# Reading a minibinder interface on an SRPBCC family protein

The surface this binder covers is a mostly nonpolar patch on an SRPBCC family protein from Pseudomonadota. It consists of a valine-rich helix and neighbouring loops that expose leucines and prolines.

Target sequence: MSQQRIDVVQEFRKPVEEVFAYLADHNNLTKVFGIPVKRVRDGQGDVNGVGSVRSMGFAPLAVEETVVGVVQNQSIDYEITRGGGPLKNHHGRLTFTKTASGSRVQWSITFESPLPVVGTVVRQVLKQGLSMGLRKIA

Starting binder, 90 residues: DAVKLFFRIFRVFLKDLDKYMDNFEFMMFFAFWGLLFEEKYEEYKKNPDSEEKREKLEKVAEEFLEALREFLEDDDSEYAKKFRRLLASA

Folding the sequences together gives this model.
Amino acid sequence: MSQQRIDVVQEFRKPVEEVFAYLADHNNLTKVFGIPVKRVRDGQGDVNGVGSVRSMGFAPLAVEETVVGVVQNQSIDYEITRGGGPLKNHHGRLTFTKTASGSRVQWSITFESPLPVVGTVVRQVLKQGLSMGLRKIA
Amino acid sequence: DAVKLFFRIFRVFLKDLDKYMDNFEFMMFFAFWGLLFEEKYEEYKKNPDSEEKREKLEKVAEEFLEALREFLEDDDSEYAKKFRRLLASA
């Protein structure tokens, strides 16, 4: 198993609360990833909160990701709970920080892949997709 | 064989990855087929004496090669020419 890690950082000239609210909404992630994203299960108390699930991508490679942790305006943790094929131990985390001119988002993803050559390609695709997507909405 | 060519093509893609940064569709193509191949590769590793698992792995590699030829059709980029040369050498 090859462990892979992505860290993308993007600065925003927007308040941290605004950026958090935008990225916490599963249905907005289509604009970040450029693929279909839809909430398929509401969370507890908040439709996008802990326990909520989003479906992402196209069959046959569509995945479901479940939000497993939220600290309001500070962090979101999620993981693949259905699909993902050969990828193992996927975990995603967004970290939100207030800055002097607005806010900063760090988007971290870890996963394991059986073949390093495939895992590296997937890592780079995800990194570039996140970078391009966050820049677009910044 | 198709499996060997799969790995060779992916290694070539990775060596020049910075040159593909602006072609996200091409990058998604490789990620998609990489994941499909990897799934069959894992099944093969679990039972390497299985003719069925070997044939399925070879089939997905062959499907990748055919899809790559079609994906590169009418693409005049230097990278498309490079991959067409690799495909022709098999």
């Amino acid at each position: 198993m090859s462990q892979q890690r992505i860290d993308v950082v993007q600065e925003f000239r927007k308040p941290v609360e605004e950026v958090f609210a935008y990225l916490a909404d599963h249905n907005n992630l289509t604009k970040v990833f450029g693929i279909p994203v839809k909430r398929v299960r509401d969370g507890q108390g908040d439709v996008n909160g802990v326990g909520s699930v989003r479906s992402m991508g196209f069959a046959p490679l569509a995945v479901e990701e479940t939000v497993v942790g939220v600290v309001q305006n500070q962090s979101i943790d999620y993981e693949i709970t259905r699909g993902g094929g050969p990828l193992k131990n996927h975990h995603g985390r967004l970290t939100f920080t207030k800055t002097a001119s607005g806010s900063r988002v760090q988007w971290s993803i870890t996963f394991e892949s059986p073949l390093p050559v495939v895992g590296t390609v997937v890592r780079q695709v995800l990194k570039q997709g996140l970078s391009m997507g966050l820049r677009k909405i910044a | 064989d198709a499996v060997k060519l799969f790995f060779r093509i992916f290694r070539v893609f990775l060596k020049d990855l910075d040159k593909y940064m602006d072609n996200f569709e091409f990058m998604m193509f490789f990620a998609f087929w990489g994941l499909l191949f990897e799934e069959k590769y894992e099944e093969y590793k679990k039972n390497p004496d299985s003719e069925e698992k070997r044939e399925k792995l070879e089939k997905v590699a062959e499907e990748f090669l055919e899809a790559l030829r079609e994906f590169l059709e009418d693409d005049d980029s230097e990278y498309a020419k490079k991959f067409r040369r690799l495909l022709a050498s098999a």

The binder's first two helices lie against the target helix, from V117 onward, and the second also reaches the target loops around L61, P86 and L115. Every structure and outcome here is computed, and no affinity is measured. Each step makes one edit to the baseline, the best binder so far, and only an improvement is carried forward.

## 1. L14A

Binder L14, in the first helix, rests against target V117, T120 and V121. Is the L14A variant predicted to be the better binder?

Result: Yes, predicted better, and it becomes the baseline. Alanine only grazes V117 and V121, but binder F10 now reaches target V118, and binder L36 reaches target L61. Removing bulk may let the neighbouring side chains settle closer.

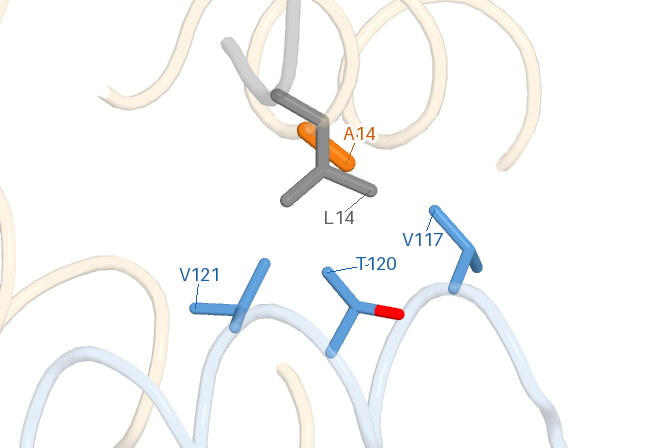
L14A beside target V117, T120 and V121, with the old side chain gray, the new one orange and target residues blue. These views use one predicted model apiece and draw its polar contacts as dashes; only those that persist from model to model count as bonds in the text.

## 2. L17S

One turn along, binder L17 contacts target T120 and Q124. Does L17S compromise predicted recognition?

Result: Yes, severely. The variant cannot be placed on the target with confidence. Serine is short and polar, so it probably removes nonpolar cover that this spot needs.

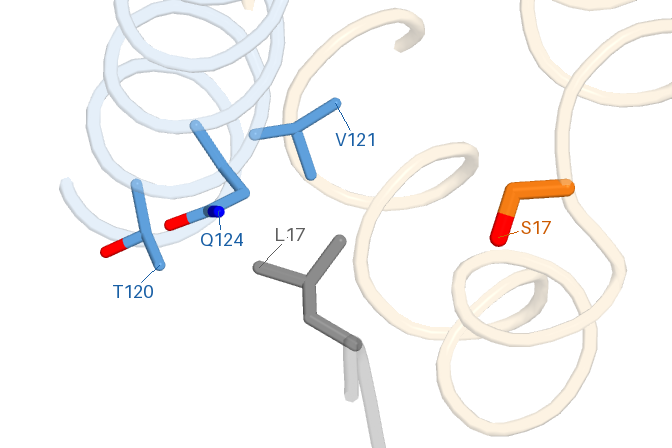
L17S laid onto the baseline pose, near target T120, V121 and Q124.

## 3. F10L

Binder F10, also in the first helix, spans target V117, V118 and V121. Is F10L a predicted gain, loss or wash?

Result: Loss. Leucine keeps only V117. Elsewhere, binder L35 gains target P86 while binder L36 loses target L61. The broad aromatic ring seems to cover these valines in a way that leucine cannot.

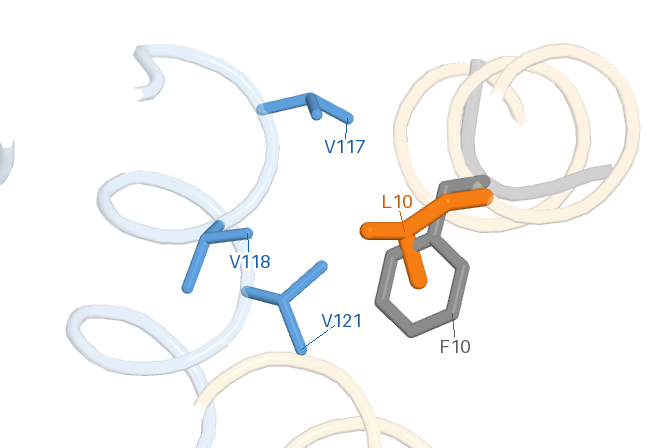
F10L with target V117, V118 and V121.

## 4. F30Y

Binder F30, in the second helix, just brushes target V121. Should we expect F30Y to bind better?

Result: No, predicted comparable. Tyrosine makes the same faint contact, and binder L35 picks up target P86. The added hydroxyl probably matters little on a ring so marginally involved.

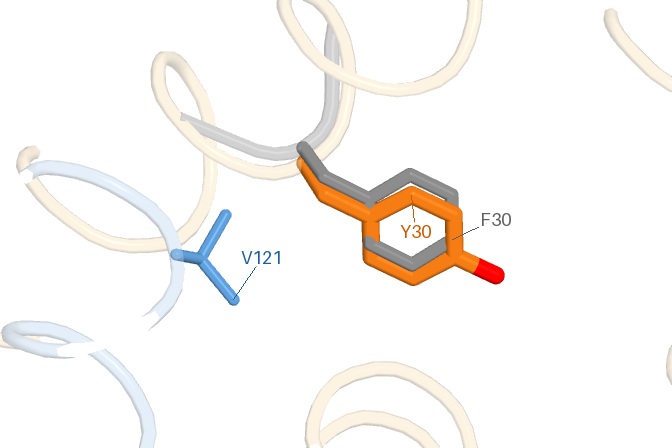
F30Y next to target V121.

## 5. M21E

Binder M21, in the loop between the first two helices, touches target Q128 and hydrogen-bonds to it through the backbone. Does M21E harm predicted recognition?

Result: No, recognition improves, and M21E joins L14A in the baseline. The backbone hydrogen bond stays while the other contact with Q128 goes. The contacts do not explain the gain, though glutamate may suit a loop at the polar rim better than methionine.

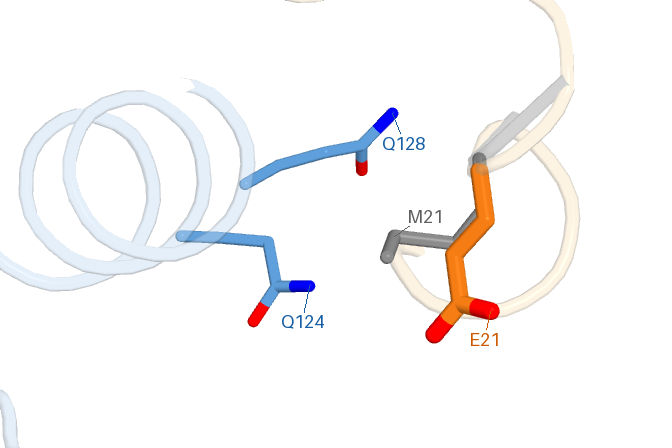
M21E with target Q124 and Q128.

## 6. E38P

Binder E38, in the second helix, lies among target P86, P114, L115 and V118, and hydrogen-bonds to S113 and the L115 backbone. What is the forecast for E38P: gain, loss or wash?

Result: A large loss, with no reliable placement on the target. Proline lacks the backbone NH that a helix uses for hydrogen bonding, so it probably distorts this stretch of the binder.

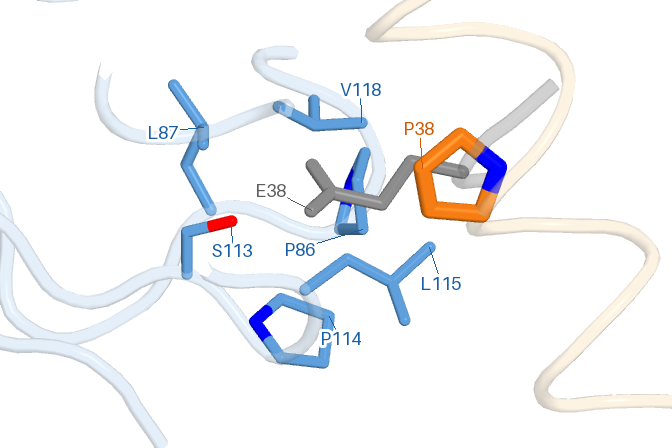
E38P with target P86, L87, S113, P114, L115 and V118.

## 7. M28Y

Binder M28, in the second helix, has only glancing contact with target V125. Is M28Y predicted to make a better binder?

Result: No, predicted worse. Tyrosine gets no closer to V125, while binder M27 loses target Q128 and binder L35 loses target L61. The rigid ring may shift the helix enough to loosen these other contacts.

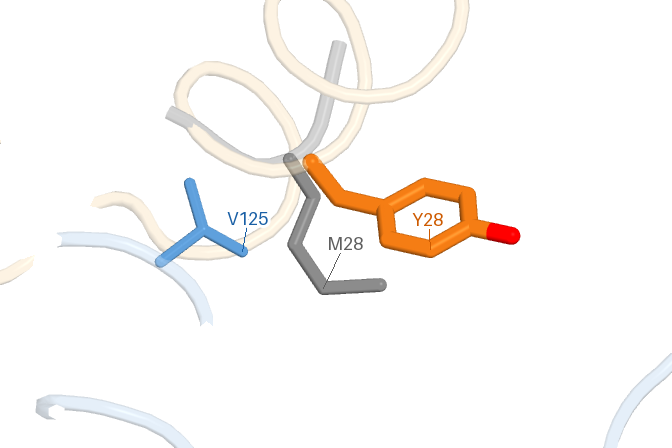
M28Y beside target V125.

## 8. L35F

Binder L35, in the second helix, nestles between target L61, L87 and V122. Is L35F expected to compromise recognition?

Result: Yes, badly. Phenylalanine keeps L61 but trades L87 and V122 for G84, G85 and P86. The ring appears too large for the recess and lies along the loop instead.

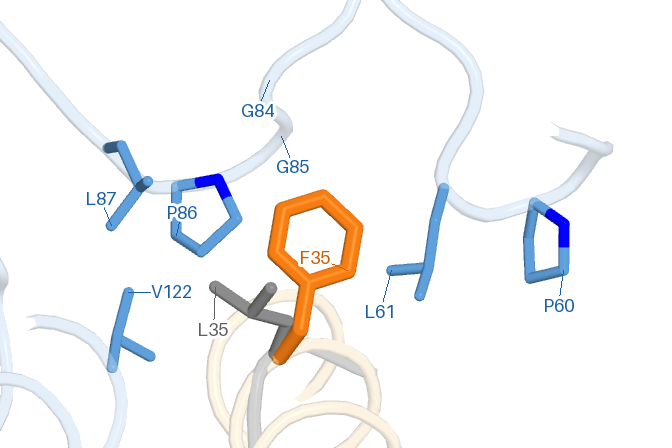
L35F with target P60, L61, G84, G85, P86, L87 and V122.

## 9. R11D

Binder R11, in the first helix, skims target V117. Does reversing its charge with R11D predict a gain, a loss or a wash?

Result: Wash. Aspartate skims V117 too. Neither residue has an evident charged partner on the target, which may be why the sign matters so little.

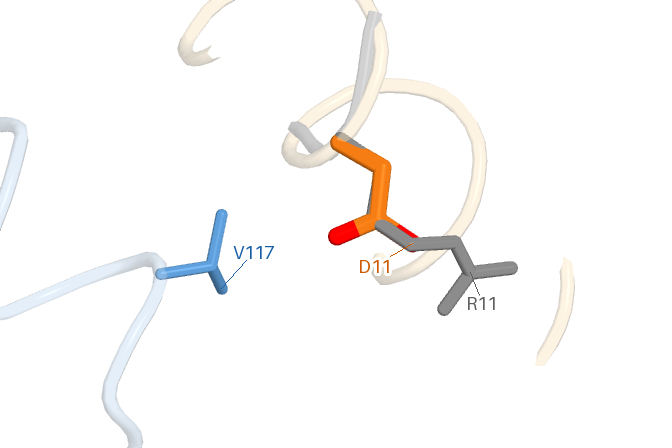
R11D near target V117.

## 10. L17I

We return to binder L17 and its contacts with target T120 and Q124. Is the L17I variant the better predicted binder?

Result: No, predicted comparable. Isoleucine keeps Q124 and lets go of T120. Set beside serine, this suggests that nonpolar bulk matters here more than exact shape.

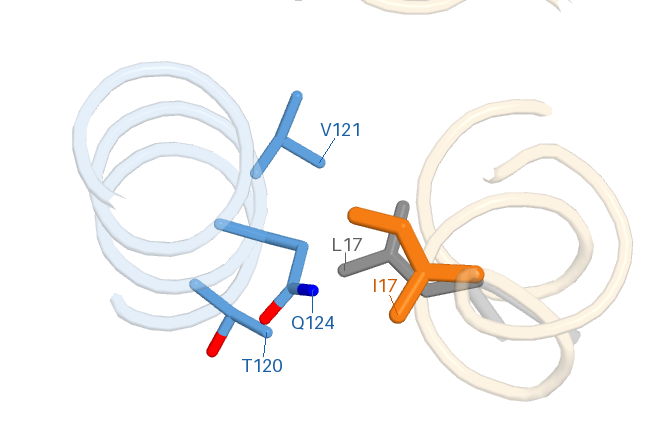
L17I with target T120, V121 and Q124.

## 11. E38K

Binder E38 hydrogen-bonds to target S113 and the L115 backbone, close to P86, P114 and V118. Does E38K compromise recognition in the model?

Result: Yes, severely, and no dependable binding position emerges. Lysine is long and positive, and it donates hydrogen bonds where glutamate accepts them. It is probably a poor match for a niche with a backbone NH and nonpolar walls.

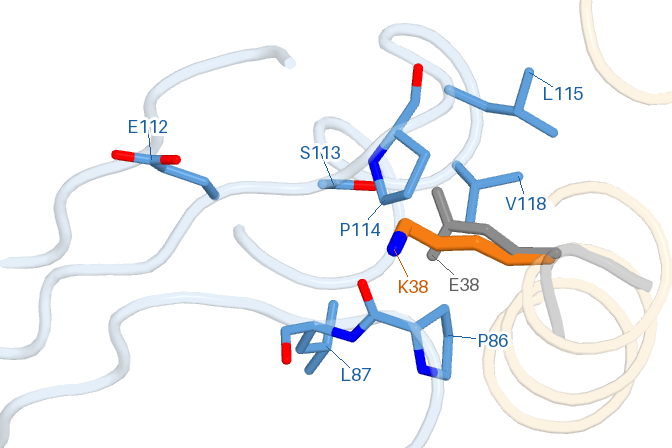
E38K laid onto the baseline pose, with target P86, L87, E112, S113, P114, L115 and V118.

## 12. E42I

A turn further along the second helix, binder E42 touches target P114. Should we expect a gain, a loss or a wash from E42I?

Result: Wash. Isoleucine keeps P114 and adds P86. A nonpolar side chain can suit proline rings, but this position may be too peripheral for the extra contact to pay.

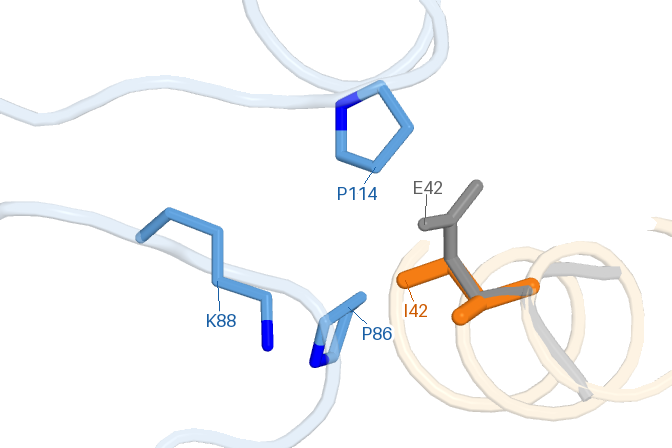
E42I with target P86, K88 and P114.

## 13. L35I

Binder L35 occupies the recess lined by target L61, L87 and V122. Is L35I predicted to bind better?

Result: No, predicted comparable. Isoleucine holds L61 and V122 and exchanges L87 for P86, which binder E39 now touches too. Unlike phenylalanine, it still reaches the target helix, suggesting that the recess favors a leucine-sized side chain.

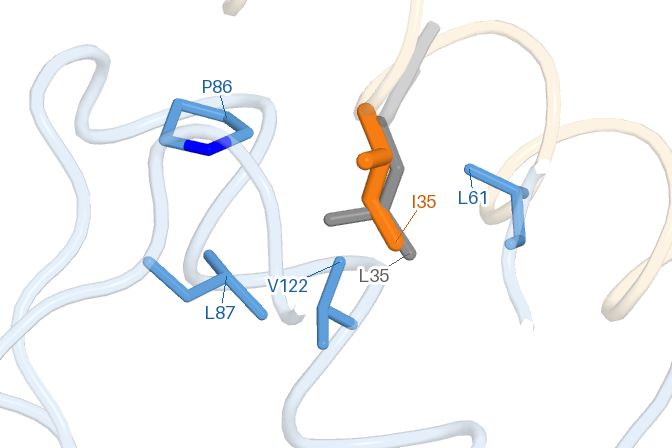
L35I with target L61, P86, L87 and V122.

## 14. E38S

Consider binder E38 again, with its contacts to target P86, P114, L115 and V118 and its hydrogen bonds to S113 and L115. Does predicted recognition suffer with E38S?

Result: No, it is essentially unaffected. Serine touches only P86, and the hydrogen bonds are gone. Those bonds therefore look dispensable, and the trouble with proline and lysine more likely comes from what they introduce.

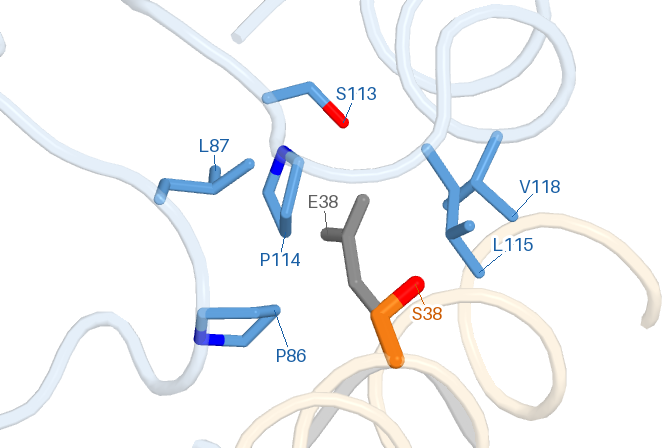
E38S with target P86, L87, S113, P114, L115 and V118.

## 15. F10R

Binder F10 covers target V117, V118 and V121. Is F10R a computed gain, loss or wash?

Result: A large loss, leaving the binder's position uncertain. Valines offer nothing to compensate for burying a charge. That likely explains why arginine costs more than leucine, which is at least nonpolar.

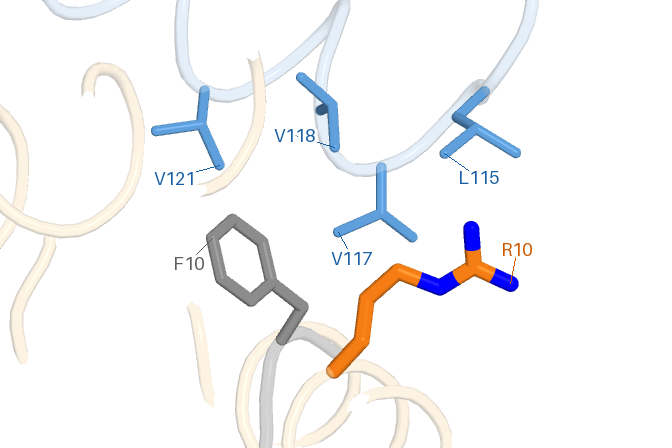
F10R with target L115, V117, V118 and V121.

## 16. A31S

Binder A31, in the second helix, sits directly against target V125. Is A31S expected to be the better binder?

Result: No, predicted far worse. Serine makes only faint contact with V121, V122 and V125, and binder F24 loses target Q128, G129 and M132. A hydroxyl in this tight, nonpolar spot probably disturbs the fit as far away as F24.

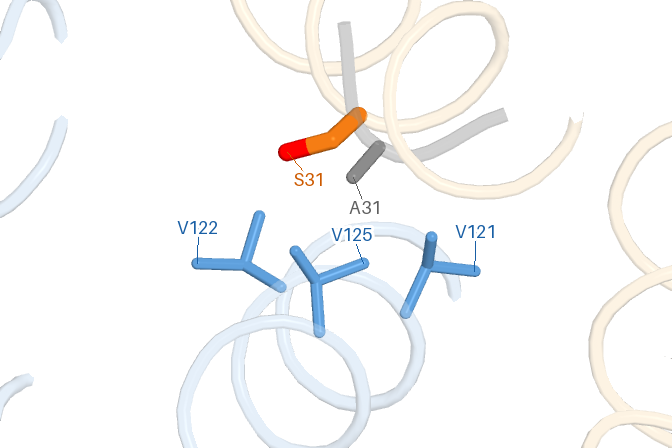
A31S with target V121, V122 and V125.

## 17. E38H

Binder E38 fills the niche beside target P86, P114, L115 and V118, bonded to S113 and the L115 backbone. Does E38H compromise predicted recognition?

Result: Yes, heavily. Histidine retains P86, P114 and L115 but loses V118 and the hydrogen bonds, while binder E42 gains target P86. Serine gives up those same interactions at little cost, so a poorly fitting ring is the likelier cause.

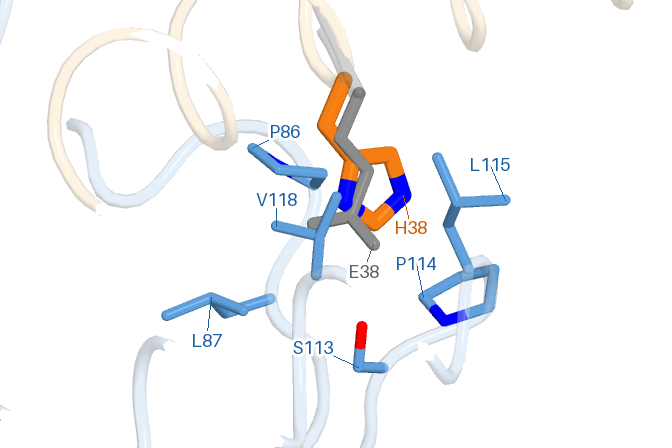
E38H with target P86, L87, S113, P114, L115 and V118.

## 18. F32V

Binder F32, in the second helix, leans on target L61. What is predicted for F32V: gain, loss or wash?

Result: Wash. Valine still reaches L61, and binder M28 moves into firmer contact with target V125. The aromatic ring seems unnecessary here.

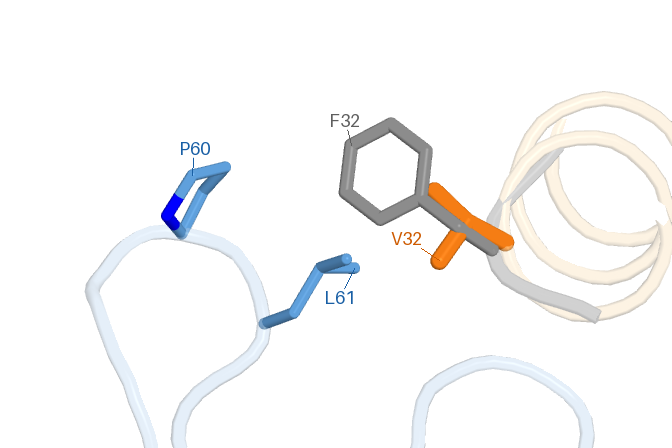
F32V with target P60 and L61.

## 19. F32R

Now replace binder F32, still against target L61, with a charged residue. Is F32R predicted to bind better?

Result: No, predicted comparable. Arginine also contacts L61, and binder M28 again closes on target V125. Arginine's hydrocarbon stem may supply the contact while its charge stays in solvent.

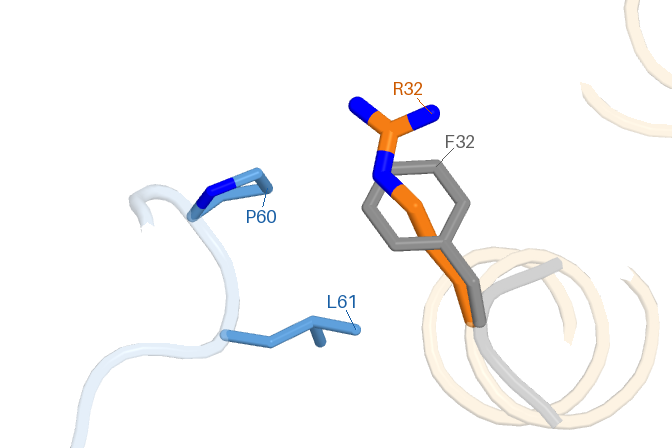
F32R with target P60 and L61.

## What this target wants from a binder

The best design carries L14A and M21E. It is predicted to bind far better than the start, with a confidently modelled interface.

Final binder: DAVKLFFRIFRVFAKDLDKYEDNFEFMMFFAFWGLLFEEKYEEYKKNPDSEEKREKLEKVAEEFLEALREFLEDDDSEYAKKFRRLLASA

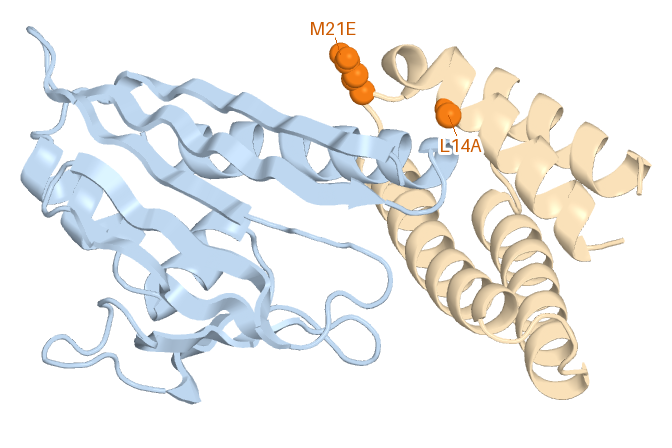
The whole final complex, with the target pale blue, the binder pale orange and the side chains that differ from the start as orange spheres.

The predictions favor nonpolar side chains sized to each spot along the target helix. Binder position 10 prefers phenylalanine over the valines, 17 takes leucine or isoleucine, 31 favors alanine against target V125, and 35 takes leucine or isoleucine between target L61 and V122. Alanine does better than leucine at 14. Binder F7, F13, F24, M27, F37 and Y41 also form the modelled interface, though no step tests them.

At the polar contacts, the predictions favor glutamate at binder position 21, with its backbone bond to target Q128, and glutamate or serine at 38. Positions 11, 30, 32 and 42 tolerate the edits tried without benefiting from them.

The choices predicted to be worth avoiding are leucine or arginine at 10, serine at 17 or 31, tyrosine at 28, phenylalanine at 35, and proline, lysine or histidine at 38.